A minibinder against Nocardia inositol-phosphate phosphatase

The target is inositol-phosphate phosphatase from Nocardia, possibly just one domain of it: MFGSAAFDLVCVADGRTDGCVILSNNPWDIAAGTVIVRESGGVVLDSDGSTHDIGSRHTIAGNGLTAKELVALVGLAQRESTQ

The starting minibinder is: MRKILIILQDKNGKQISLPIGKPDKENLKRLKEALRIVKQDPNFPKENIKIAEFIIKKAEKKLEAQ

Predicted complex (target, then binder):
Amino acid sequence: MFGSAAFDLVCVADGRTDGCVILSNNPWDIAAGTVIVRESGGVVLDSDGSTHDIGSRHTIAGNGLTAKELVALVGLAQRESTQ
Amino acid sequence: MRKILIILQDKNGKQISLPIGKPDKENLKRLKEALRIVKQDPNFPKENIKIAEFIIKKAEKKLEAQ
């Protein structure tokens, strides 16, 4: 139960954390949390800024501004780690 | 200061949480140790480890500039 992606997304939805970057998209961990974040008025994006879906690589959640900032940060990290 | 979590997952759903909301020396020490452990585990995708490592290094540089 502890340390699950579902719990981390619930923490975003209820305001315990301002945002999270989950460097995965495992549907068994993420689908319910995505619904909960969106029902709370938050957004869930892929690391390229697209709307999160089953084909996404990563899961970025937060309010709209925070999520976009995290997308920009991950995008920078991806560019810097490519040769 | 915003509370941000970076989460790395392996193929089996095992995860490591990396809280980076407030960079300080003690938190950075814990984050670097977590990275060391994750780097030794072949089930964590290396490209994602590099992303987490970059973000932690950026937080470290911000602390050093203060």

The binder's first strand pairs with the target strand running from Gly19 to Leu23. Its second strand lies near target Ser4 and Asp8, and its second helix rests against the target's helical stretch from Leu73 to Ser81. All structures and changes in binding here are computed, not measured. Each design edits the current lead, initially the starting sequence, and is compared with it.

The first design changes Ile7 to Leu, Lys50 to Arg and Lys58 to Val. Predicted binding holds, and the lead stands. Leu7 keeps the strand pairing but shifts from target Asp8 toward Ser4 and Ala5. The two helix positions still touch target Ser81 and Leu73.

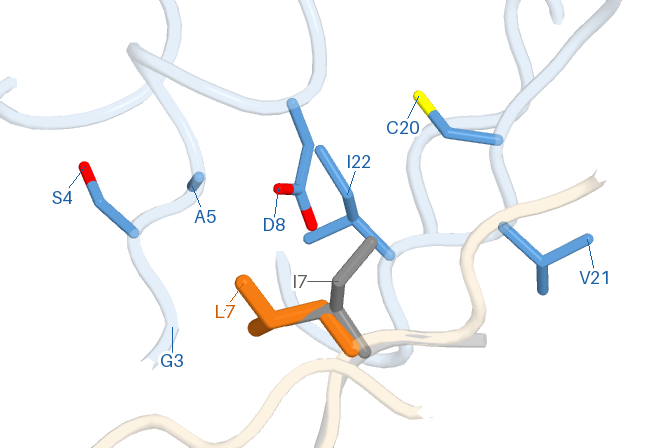
Ile7 to Leu, with the old side chain gray, the new one orange and target residues including Ser4, Asp8 and Ile22 blue. Dashes in these pictures mark polar contacts in a single prediction; a bond that most other predictions lack is treated as absent in the text.

Next come Arg2 to Asn and Gln15 to Leu. For binding, the pair is predicted to be detrimental. In the opening loop, position 2 gives up a salt bridge to target Glu69 and a hydrogen bond to Thr66. On the second strand, leucine cannot replace glutamine's hydrogen bonds to target Gly3, Ala5 and Asp8. Either loss could matter.

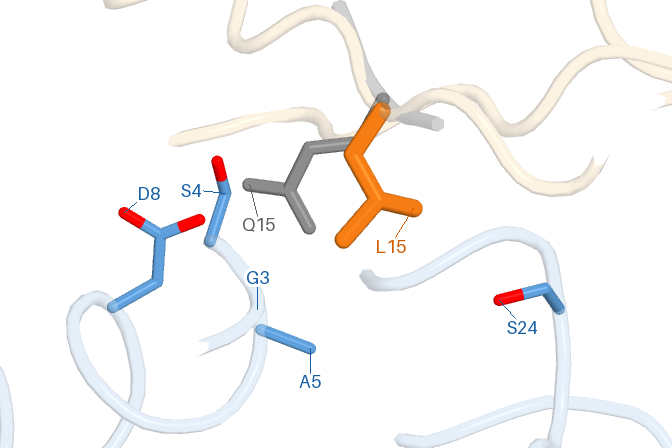
Gln15 to Leu beside target Ser4, Ala5 and Asp8.

With Gln9 to Glu and Asn48 to Tyr, the predicted direction for binding is downward. Glu9 adds a backbone bond to target Leu23, but loses hydrogen bonds to Asn26 and Asp29 and puts a negative charge near that aspartate. Tyr48, on the second helix, trades hydrogen bonds to target Leu23 and His58 for packing against Ser24. The polar losses probably outweigh the gains.

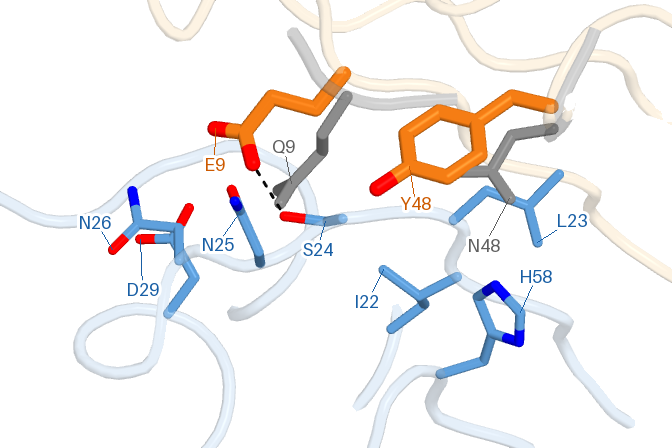
Gln9 to Glu and Asn48 to Tyr near target Leu23, Asp29 and His58.

When you change Arg2 to Tyr, Ile4 to Phe and Leu8 to Phe, predicted affinity falls. Phe4 reaches target Thr66, and Phe8 stays on Leu23. Tyr2 lies against target Glu69 but has no charge to pair with it, making the lost salt bridge a plausible cause.

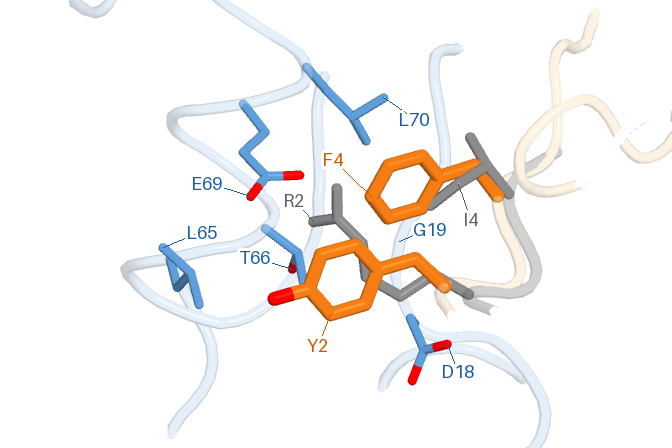
Ile4 to Phe and Arg2 to Tyr near target Thr66, Glu69 and Leu70.

For Ile16 to Val with Val38 to Ala, the model returns essentially unaltered binding, so the starting design remains the current lead. These positions, on the second strand and first helix, make no consistent target contact before or after.

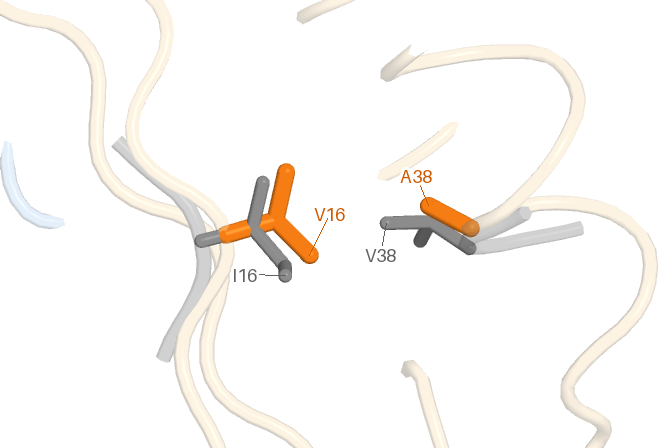
Ile16 to Val and Val38 to Ala, with no target residue close enough to draw.

Binding with Lys3 to Asn and Gln15 to Ile is predicted to worsen sharply. Position 3 keeps its backbone bonds to target Asp18, whereas Ile15 merely touches Ser4, without glutamine's hydrogen bonds. This suggests position 15 prefers a polar side chain, although binder Ile4 also loses packing.

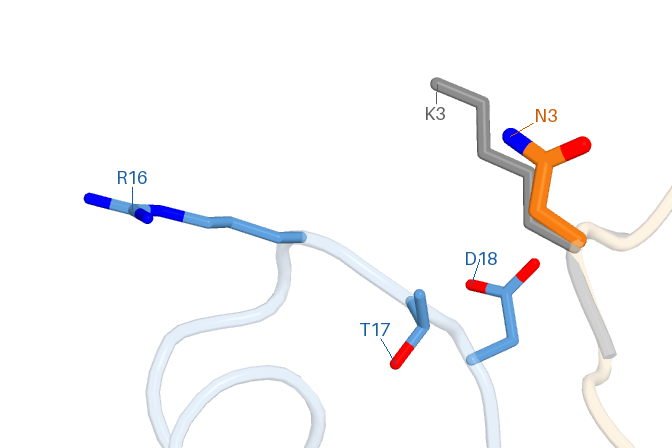
Lys3 to Asn beside target Arg16, Thr17 and Asp18.

The next design combines Ile4 to Phe and Ile6 to Leu. For predicted binding this is beneficial, and it becomes the current lead. The larger ring adds target Thr66 while keeping Leu70, and Leu6 spans both Val21 and Leu23. Fuller hydrophobic packing along the first strand probably helps, with binder Arg2 still making its salt bridge.

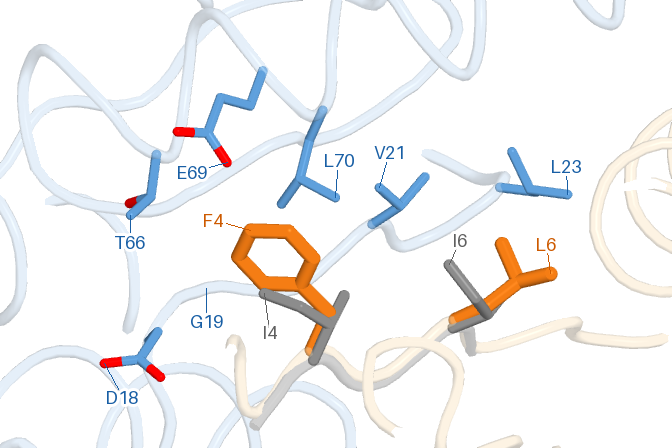
Ile4 to Phe and Ile6 to Leu near target Val21, Leu23, Thr66 and Leu70.

Gln9 to Glu and Asn48 to Tyr now return on this background. Predicted binding moves upward, and both join the current lead. Glu9 again extends the backbone pairing to target Leu23, despite nearby Asp29. Tyr48 now also hydrogen-bonds to the backbone of target Ser24, and binder Glu47 bonds to target His58. In the preceding lead, Gln9 and Asn48 already lacked their bonds to target Asn26, Asp29 and His58, so the same edits may have less to lose.

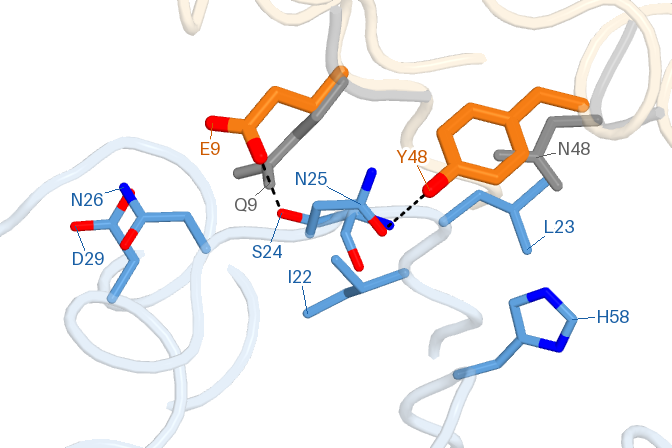
Gln9 to Glu and Asn48 to Tyr near target Leu23, Ser24 and Asp29.

When you introduce Leu5 to Phe and Lys50 to His, computed affinity drops. Both keep their target partners, including Thr17 and Ser81 respectively, so the local contacts don't explain it. The cost may lie elsewhere, as binder Glu9 and Tyr48 lose their new bonds to the target backbone.

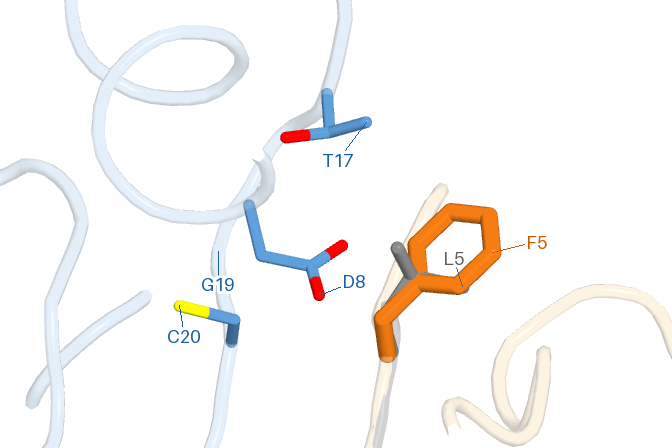
Leu5 to Phe beside target Asp8, Thr17 and Gly19.

Modelling Arg2 to Leu with Ile51 to Val gives severely impaired binding. Leu2 nestles against target Thr66, Glu69 and Leu70 but forfeits the salt bridge. Val51 touches target Leu23, Ala77 and Gln78 as before, with less bulk, and binder Glu47 loses its salt bridge to target Arg57. Lost charge pairing and looser packing could both contribute.

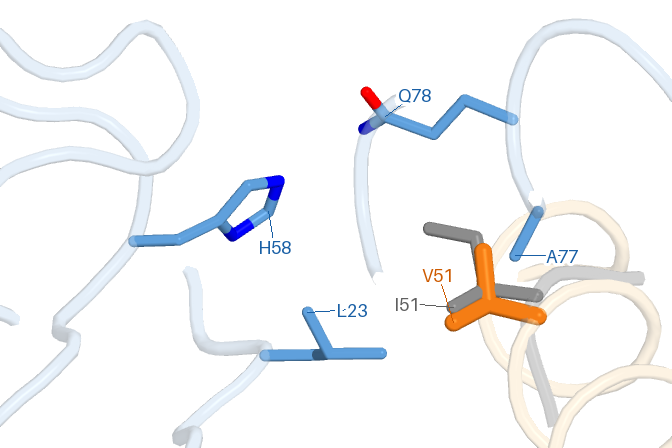
Ile51 to Val among target Leu23, Ala77 and Gln78.

Binding with Lys3 to Tyr, Leu5 to Trp and Ile7 to Glu is expected to be far weaker. The binder cannot be placed reliably, so its new contacts are unknown. Ile7 had rested on target Asp8 and Ile22, plausibly poor neighbours for an acid, and tryptophan may crowd the paired strands.

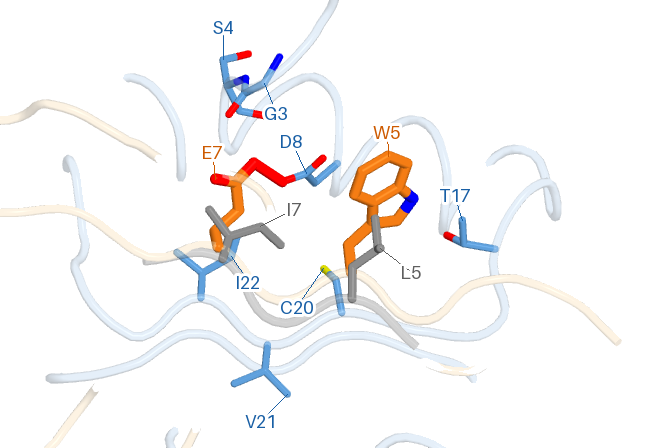
Ile7 to Glu and Leu5 to Trp, with target Asp8, Thr17 and Ile22.

For binding, Lys3 to Arg with Ile55 to Phe is computed to be unfavourable. Arg3 gains a salt bridge to target Asp18 and bonds to the Gly15 and Arg16 backbone, while Phe55 stays on target Leu73. However, binder Glu9, Glu47 and Tyr48 all lose polar contacts, which may outweigh those gains.

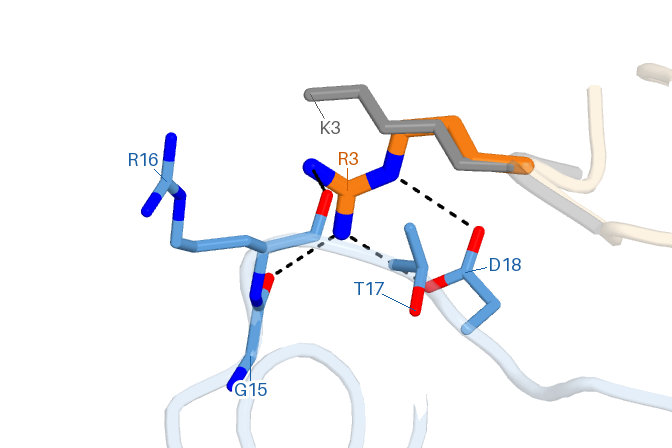
Lys3 to Arg beside target Gly15, Arg16 and Asp18.

Taking Ile7 to Trp, Lys50 to Gln and Phe54 to Tyr together, the predicted direction is steeply downward. The helix positions keep their partners, while Trp7 spreads onto target Ser4 and Ala5. Binder Gln15 loses its packing against that serine and Glu9 its backbone pairing, so the large ring may be crowding the strands.

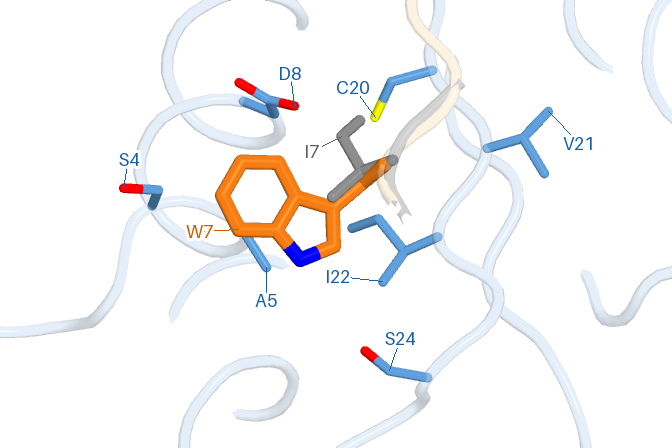
Ile7 to Trp among target Ser4, Ala5, Asp8 and Ile22.

When you put in Lys3 to Asn, Ser17 to Arg and Lys50 to Arg, predicted affinity rises, and all three enter the current lead. On the second strand, Ser17 only grazed target Asp8; arginine reaches it with a salt bridge and also bonds to the Ser4 backbone. Asn3 adds a bond to the backbone of target Arg16, and Arg50 stays on Ser81. The new charge pair is an attractive explanation, but it is never tested alone.

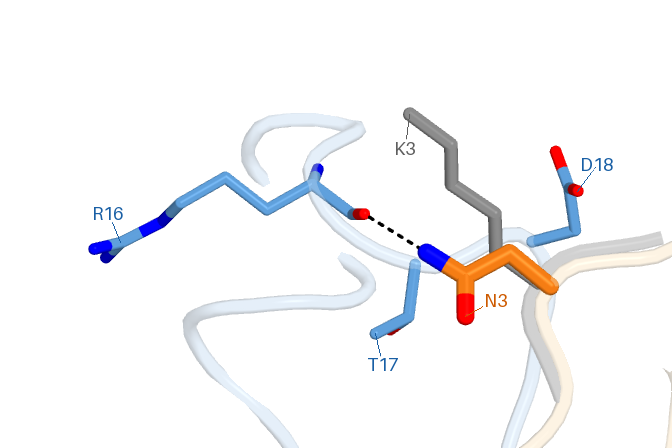
Lys3 to Asn near target Arg16, Thr17 and Asp18.

For Lys58 to His with Glu64 to Ala, modelled binding is about the same, and neither is kept. His58 still touches target Leu73, while position 64, further along the binder helix, has no lasting target contact either way.

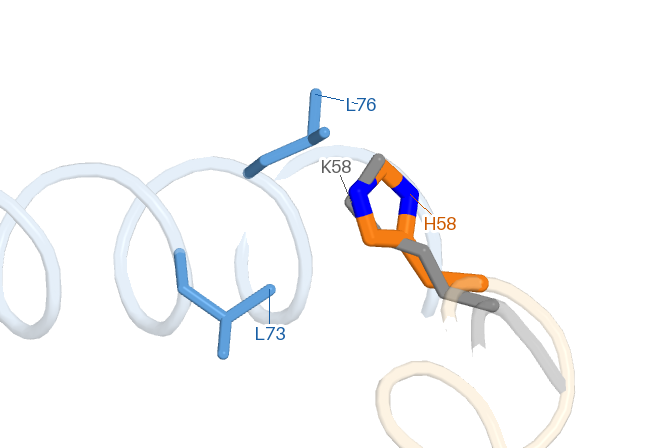
Lys58 to His beside target Leu73 and Leu76.

Binding with Phe4 to Ile and Asp10 to Ser is predicted to hold, leaving the current lead in place. Ile4 lets go of target Asp18 and Thr66 but keeps Gly19 and Leu70, and position 10 stays out of regular contact. The ring at position 4 therefore seems dispensable in this background.

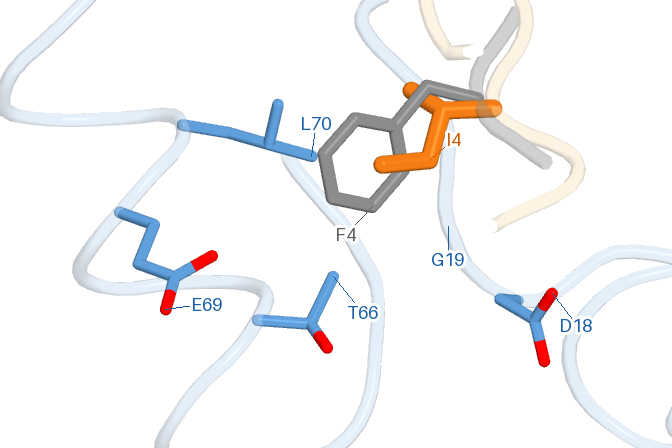
Phe4 to Ile near target Gly19, Thr66 and Leu70.

The best design, predicted to bind far better than the start and with a confidently modelled interface, is: MRNFLLILEDKNGKQIRLPIGKPDKENLKRLKEALRIVKQDPNFPKEYIRIAEFIIKKAEKKLEAQ

It carries Lys3 to Asn, Ile4 to Phe, Ile6 to Leu, Gln9 to Glu, Ser17 to Arg, Asn48 to Tyr and Lys50 to Arg.

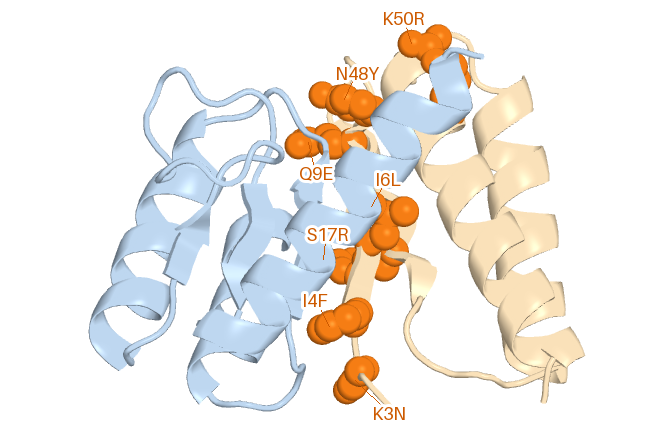
The final complex, with the target pale blue, the binder pale orange and side chains that differ from the start as orange spheres.

Because the edits come in groups, preferences at single positions remain inferences. The predictions favour a binder whose backbone pairs with the target from Asp18 to Leu23, carrying Phe or Ile at position 4 and medium-sized aliphatic side chains at 5, 6 and 7. Around that strand they favour Arg2 facing target Glu69, Arg17 facing target Asp8, and a hydrogen-bonding Gln15. Glu9 and Tyr48 are favoured together near target Leu23 and Ser24, but only after the repacking at 4 and 6. Binder Ile51, Phe54 and Ile55 supply a hydrophobic face for the target helix, while position 58 appears tolerant. The predictions argue against uncharged replacements for Arg2, hydrophobic residues at 15, aromatics at 5, and an acid or a bulky ring at 7.